# Reading a nanobody interface on a DUF1330 protein

The target is a DUF1330 domain-containing protein, or possibly one domain of it: MPKGYWVSVYRTISDPEKLAAYNKLARQAVQPWGGRTLVRGGRVVAHDAGIAERTVLVEFDSFEQAVAARESAAYQEALVALSDGVERDFRIVEGID

The starting binder is a nanobody of 126 residues: QVQLVESGGGSVQAGGSLRLSCAASGNTLSAYVMGWFRQAPGKEREGVAALNPGDGSTYYADSVKGRFTVSLDNAKNTVYLQMNSLKPEDTALYYCAAKYDDGDKLTIRPRKYEYWGQGTQVTVSA

Here is the predicted structure of the unmutated complex.
Amino acid sequence: MPKGYWVSVYRTISDPEKLAAYNKLARQAVQPWGGRTLVRGGRVVAHDAGIAERTVLVEFDSFEQAVAARESAAYQEALVALSDGVERDFRIVEGID
Amino acid sequence: QVQLVESGGGSVQAGGSLRLSCAASGNTLSAYVMGWFRQAPGKEREGVAALNPGDGSTYYADSVKGRFTVSLDNAKNTVYLQMNSLKPEDTALYYCAAKYDDGDKLTIRPRKYEYWGQGTQVTVSA
Repeated sequence: MPKGYWVSVYRTISDPEKLAAYNKLARQAVQPWGGRTLVRGGRVVAHDAGIAERTVLVEFDSFEQAVAARESAAYQEALVALSDGVERDFRIVEGID
Repeated sequence: QVQLVESGGGSVQAGGSLRLSCAASGNTLSAYVMGWFRQAPGKEREGVAALNPGDGSTYYADSVKGRFTVSLDNAKNTVYLQMNSLKPEDTALYYCAAKYDDGDKLTIRPRKYEYWGQGTQVTVSA
């Protein structure tokens, strides 16, 4: 079964306190859905239109689990905490396996 | 993004003391976990101490426990490293670093930190 992935590429972090609150809630929210963080703010080299800012990658057992985690009540609460604190490109994508 | 500038380095005889400062600009430290690191010539960068401003927790490398103290001044947006009972083996370039607080356990692993200062030299003579 192909894995599901959250790919979150940050553009602007205007309110680091909102991001910190979001991070704590989001980390708890993904656990029941089997989310496994593979990247969280590691080094970034950017090319072309890429932005050398915080990147987060979370792996799930399936695309459907990744979507369900995003839609969960717990994650929606995390999004309320995040509010307008960042600008990011957030994608849920299916793996090839 | 947060910018970090270390100061307070210098030369001191063994047994002496120094206080390093890490001034932050661009953002407040309250959203970050702060760390102190060091790199001696020919060695890998190693963790020295960490502080979470949110809950006040600290963590120290075994080699510095009881001698070094990390602290925070929120009003000055500055983290300090008080180094007492200095030894020649403490000679290194000392770095301040920050990472976003994600609720993880406090760590002194350099690869977990996202933003770095340029360092301040500490030299301890015998």

The site spans target helix residues P16, E17, L19, A20, N23, K24 and R27, strand residues R11, T12, I13 and R40, and loop residues G41, E53 and R54. The nanobody meets it with its CDR1 and CDR3 loops. Numbering runs sequentially along each chain, not by an antibody scheme.

All structures and binding effects here are computed estimates, not measurements. Each mutant is built on, and compared with, the best design so far, called the current lead.

## S to R at position 30

In CDR1, S30 hydrogen-bonds to target E17. The interaction is predicted to be unaffected by arginine here. R30 forms a salt bridge with E17, apparently an even trade for the hydrogen bond, and is not kept.

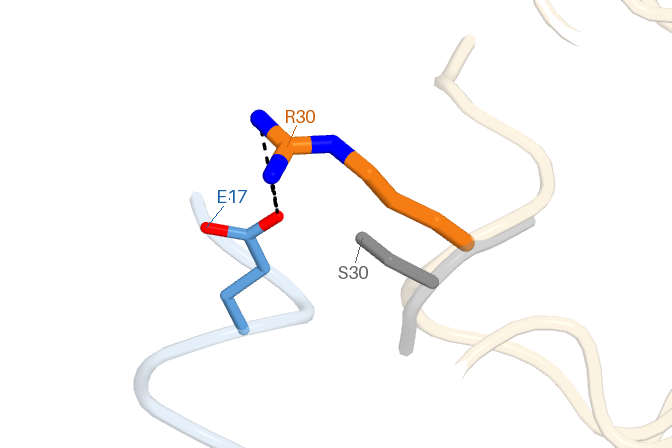
S to R at position 30 beside target E17, with the old side chain gray, the new one orange and target residues blue. Each close-up shows one of several predicted models, with close polar atoms joined by dashes; the text follows the consensus of the predictions, so the two can differ.

## N to Q at position 27

N27 of CDR1 rests against target P16. Following this mutation, the target is expected to be bound about as well as before. Q27 keeps that contact and hydrogen-bonds to the backbone of target I13, perhaps merely replacing a bond to water. N27 stays.

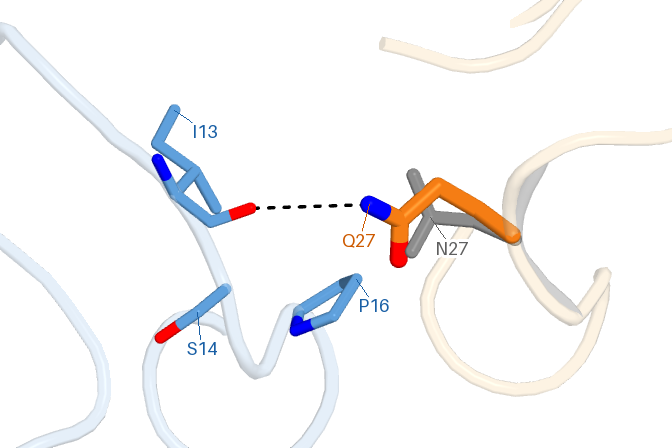
N to Q at position 27, with target I13, S14 and P16.

## T to I at position 28

T28, also in CDR1, only grazes target E17. With isoleucine, the modelled binder holds the target far more tightly. I28 packs on target P16, whose nonpolar ring plausibly suits a larger hydrophobic partner. Elsewhere, binder E114 settles against target R54, while binder N27 leaves P16 and binder D104 loses its salt bridge to target R40. This mutant becomes the current lead.

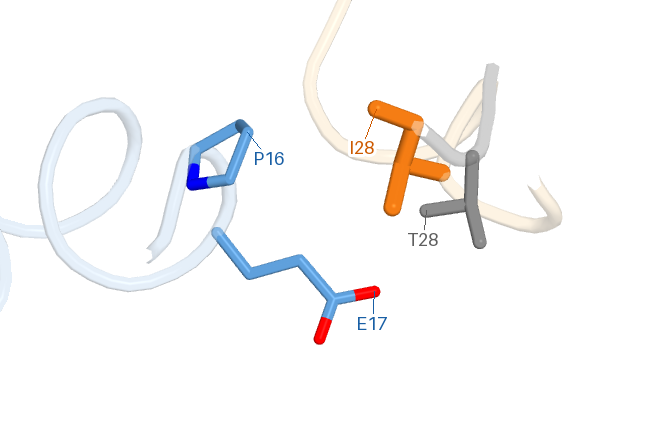
T to I at position 28, with target P16 and E17.

## E to Q at position 114

In CDR3, E114 lies against target G41 and R54 and forms a salt bridge with the latter. Predicted binding is severely impaired by glutamine, so E114 stays.

Q114 retains only a hydrogen bond to the G41 backbone. The loop's other contacts shift too: binder D102 moves its salt bridge from target R40 to R54, and binder Y100 and D101 stop packing on target P16 and K24, respectively. Losing both charge pairing and packing at position 114 may explain the cost.

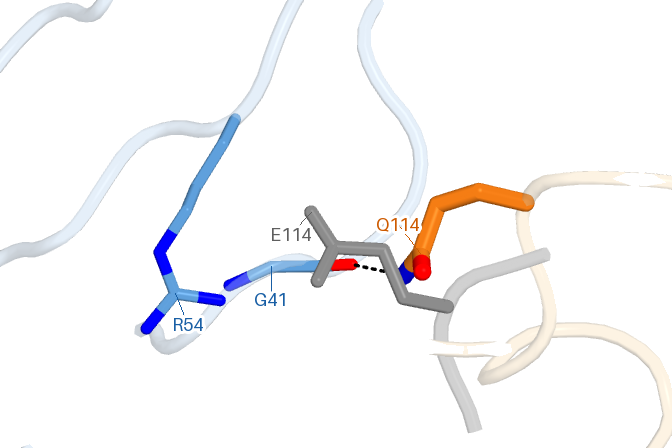
E to Q at position 114, with target G41 and R54.

## D to M at position 101

D101 of CDR3 packs on target K24 and pairs with its charge. Were the binder to take on methionine, the expected result would be no real change in binding. M101 gives up K24 but gains a backbone hydrogen bond to target N23, which may compensate. The lead is unchanged.

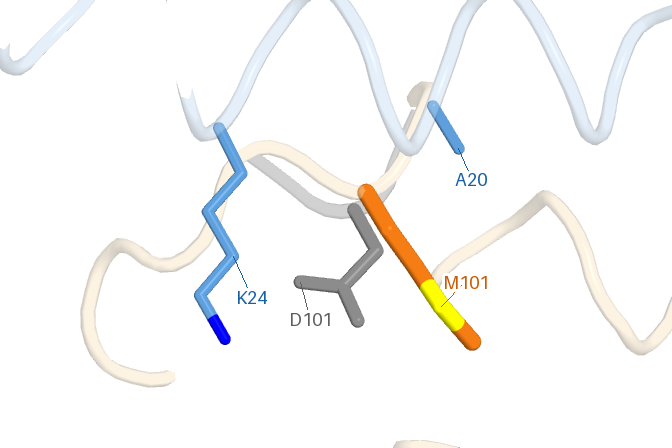
D to M at position 101, with target A20 and K24.

## K to E at position 105

K105 of CDR3 has no lasting contact with the target. The computed interaction is unaffected by the charge reversal. E105 finds no partner either, which probably explains the indifference, and it is not adopted.

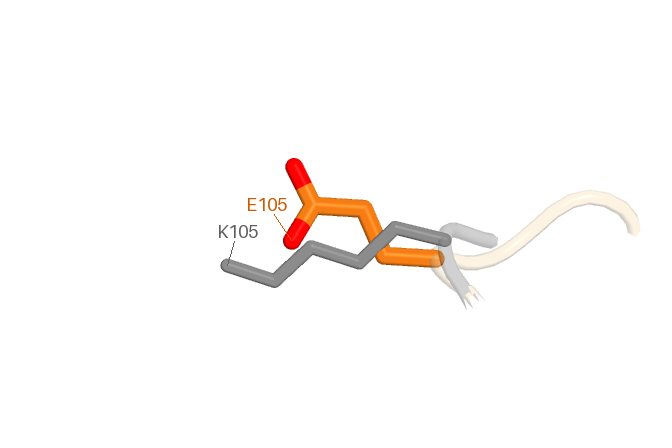
K to E at position 105, with no target residue close enough to draw.

## E to L at position 114

This mutation again removes E114, with its packing on target G41 and R54 and its salt bridge. The target is predicted to be bound about as well as by the lead, which stands.

L114 packs on target V44, E53 and R54. The other CDR3 contacts shift just as they do with glutamine, so those shifts alone cannot explain glutamine's penalty. Nonpolar packing can apparently substitute for the salt bridge, whereas the neutral amide supplies neither.

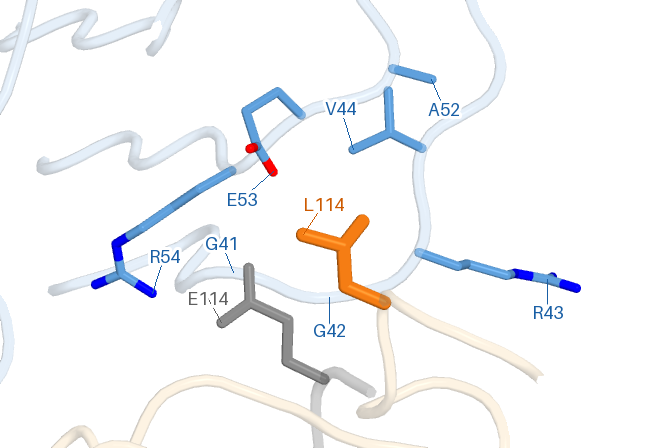
E to L at position 114, with nearby target residues including G41, V44, E53 and R54.

## I to G at position 28 and Y to R at position 115

I28 packs on target P16, while Y115 of CDR3 just brushes target I13. With both mutations, the binder appears in the model to bind less tightly. G28 loses contact, R115 forms a salt bridge with target E53, and binder E114 stops packing on target R54. Removing the isoleucine is a plausible cause, but the two effects cannot be separated. Neither mutation is kept.

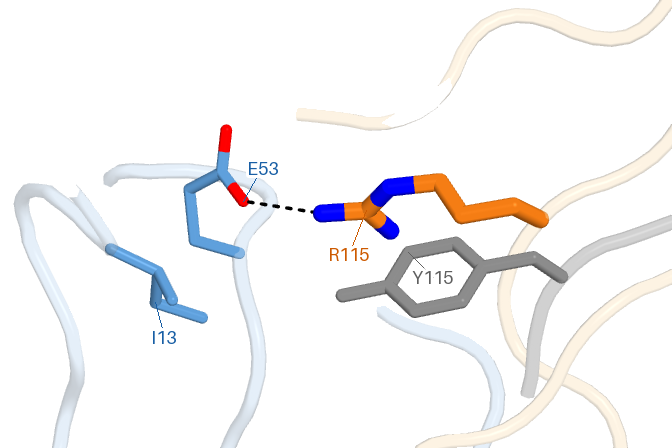
Y to R at position 115, with target I13 and E53.

## D to Q at position 101

The lead still has D101, packed against target K24 in a salt bridge. Predicted binding is improved by glutamine. Q101 makes the backbone hydrogen bond to target N23 seen with methionine, yet also packs on K24 and hydrogen-bonds to it. Engaging both residues is the likely advantage, and this mutant becomes the current lead.

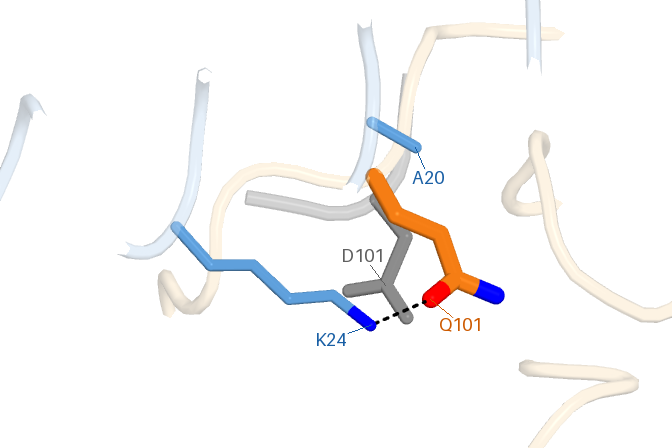
D to Q at position 101, with target A20 and K24.

## P to A at position 53 and K to Y at position 112

Binder P53, in CDR2, makes no steady target contact, and K112 of CDR3 sits near the like charge of target R40. Replacing both is expected to improve binding. Neither new residue holds a contact with the target. Relief of charge repulsion is a reasonable guess, although alanine could also alter CDR2, and neither mutation is tested alone. Both are carried forward.

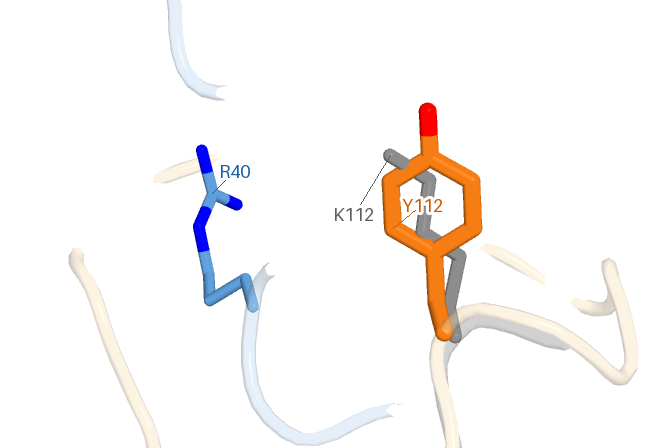
K to Y at position 112, with target R40.

## G to E at position 103

G103 of CDR3 lies lightly against target K24 and R27. The predicted interaction suffers with glutamate, and glycine stays.

E103 packs on both residues and forms a salt bridge with R27. Binder D104 stops packing on R27, though it regains its bridge to target R40. These contacts do not readily explain the loss. The loop may need glycine's flexibility, or the adjacent acids may compete.

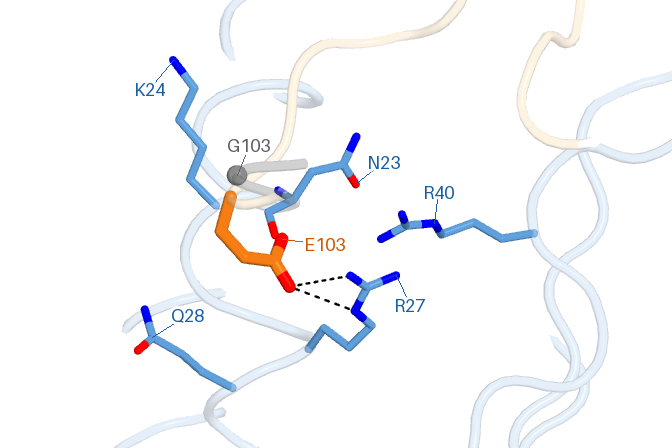
G to E at position 103, with nearby target residues including K24, R27 and R40.

## I to V at position 28 and D to S at position 102

In the current lead, I28 packs on target E17, and D102 of CDR3 forms a salt bridge with target R40. Following both mutations, the target is expected to be bound less well.

V28 packs on target P16, while S102 barely reaches target N23, K24 and R27. Binder D104 takes over the R40 bridge, but binder Q101 loses its hydrogen bond to K24. Either mutation could be responsible, and both are dropped.

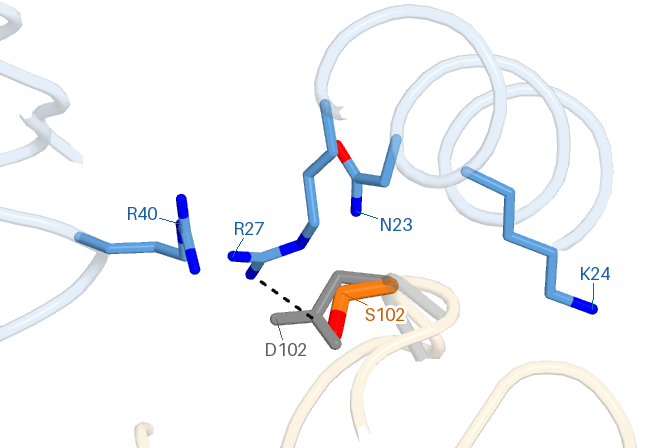
D to S at position 102, with target N23, K24, R27 and R40.

## Y to L at position 32

Y32 of CDR1 leans on target P16. With leucine, the modelled binder holds the target just as tightly. L32 makes no steady contact, and binder I28 comes off target E17, suggesting that neither contact is critical in this lead. Y32 is retained.

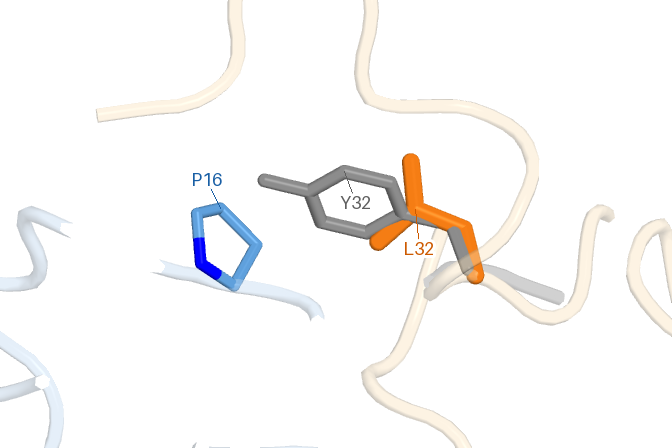
Y to L at position 32, with target P16.

## D to W at position 102

Here D102, the salt-bridge partner of target R40, is replaced on its own. Computed binding is impaired, so the lead stands.

W102 packs on target N23, R27 and R40. As in the serine mutant, binder D104 picks up R40 and binder Q101 loses its hydrogen bond to target K24. Binder K99 also ends up near the like charge of R40. This basic patch seems to prefer a carboxylate to added bulk.

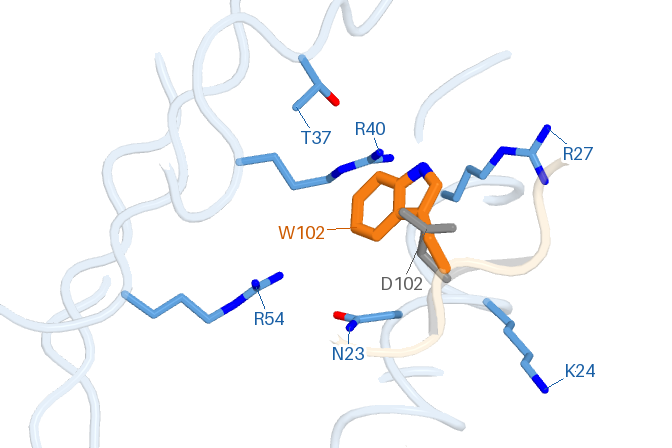
D to W at position 102, with nearby target residues including N23, R27 and R40.

## S to R at position 30 and Y to A at position 100

S30 hydrogen-bonds to target E17, and Y100 of CDR3 nestles among target I13, P16, L19 and R54. Were the binder to take on both mutations, the predicted result would be a large loss of binding.

R30 again pairs with E17, but A100 hardly reaches the target, and binder Q101 loses its hydrogen bond to target K24. Since R30 alone is neutral in the starting design, the likely cause is removing the aromatic ring from a largely hydrophobic patch. Neither mutation is kept.

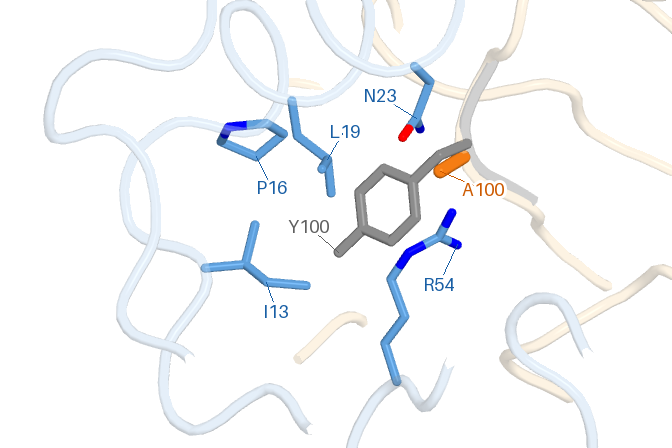
Y to A at position 100, with target I13, P16, L19, N23 and R54.

## Y to F at position 115

Y115 only skims target I13 and E53. The interaction is predicted to be unaffected by removing its hydroxyl group. F115 has no steady contact, so the hydroxyl probably contributes little. The lead is unchanged.

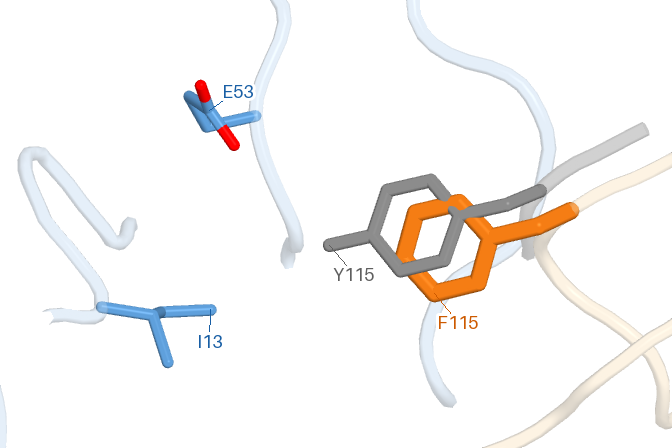
Y to F at position 115, with target I13 and E53.

## The final design

The best design carries T to I at position 28, P to A at position 53, D to Q at position 101 and K to Y at position 112. It is predicted to bind far better than the start, with a confidently modelled interface.

Its sequence is: QVQLVESGGGSVQAGGSLRLSCAASGNILSAYVMGWFRQAPGKEREGVAALNAGDGSTYYADSVKGRFTVSLDNAKNTVYLQMNSLKPEDTALYYCAAKYQDGDKLTIRPRYYEYWGQGTQVTVSA

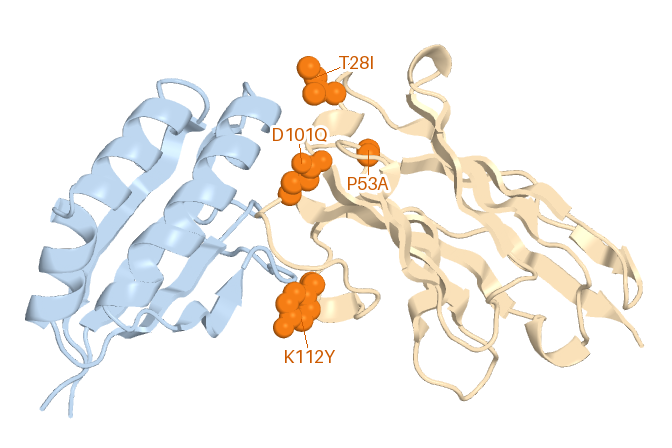
The final complex, with the target pale blue, the binder pale orange and the side chains that differ from the start as orange spheres.

## What this target wants from a binder

The predictions favor hydrophobic bulk around target P16: isoleucine at binder position 28, and a large ring at 100, where tyrosine also reaches target I13, L19 and R54.

Along the basic part of the site, they favor glutamine at binder position 101 for target N23 and K24, and aspartate at 102 for target R40. Binder D104 pairs with target R27, although it is never varied. Position 114 accepts either glutamate or leucine against target R54. Alanine at 53 and tyrosine at 112 are favored as a pair, possibly because a positive charge near R40 is removed.

The changes to avoid, by these predictions, are glutamine at 114, glutamate in place of G103, tryptophan at 102, and probably smaller side chains at 28 and 100. Binder positions 27, 30, 32, 105 and 115 tolerate the single mutations tried. An added salt bridge does not by itself improve predicted binding, so each should be weighed against the contacts it displaces.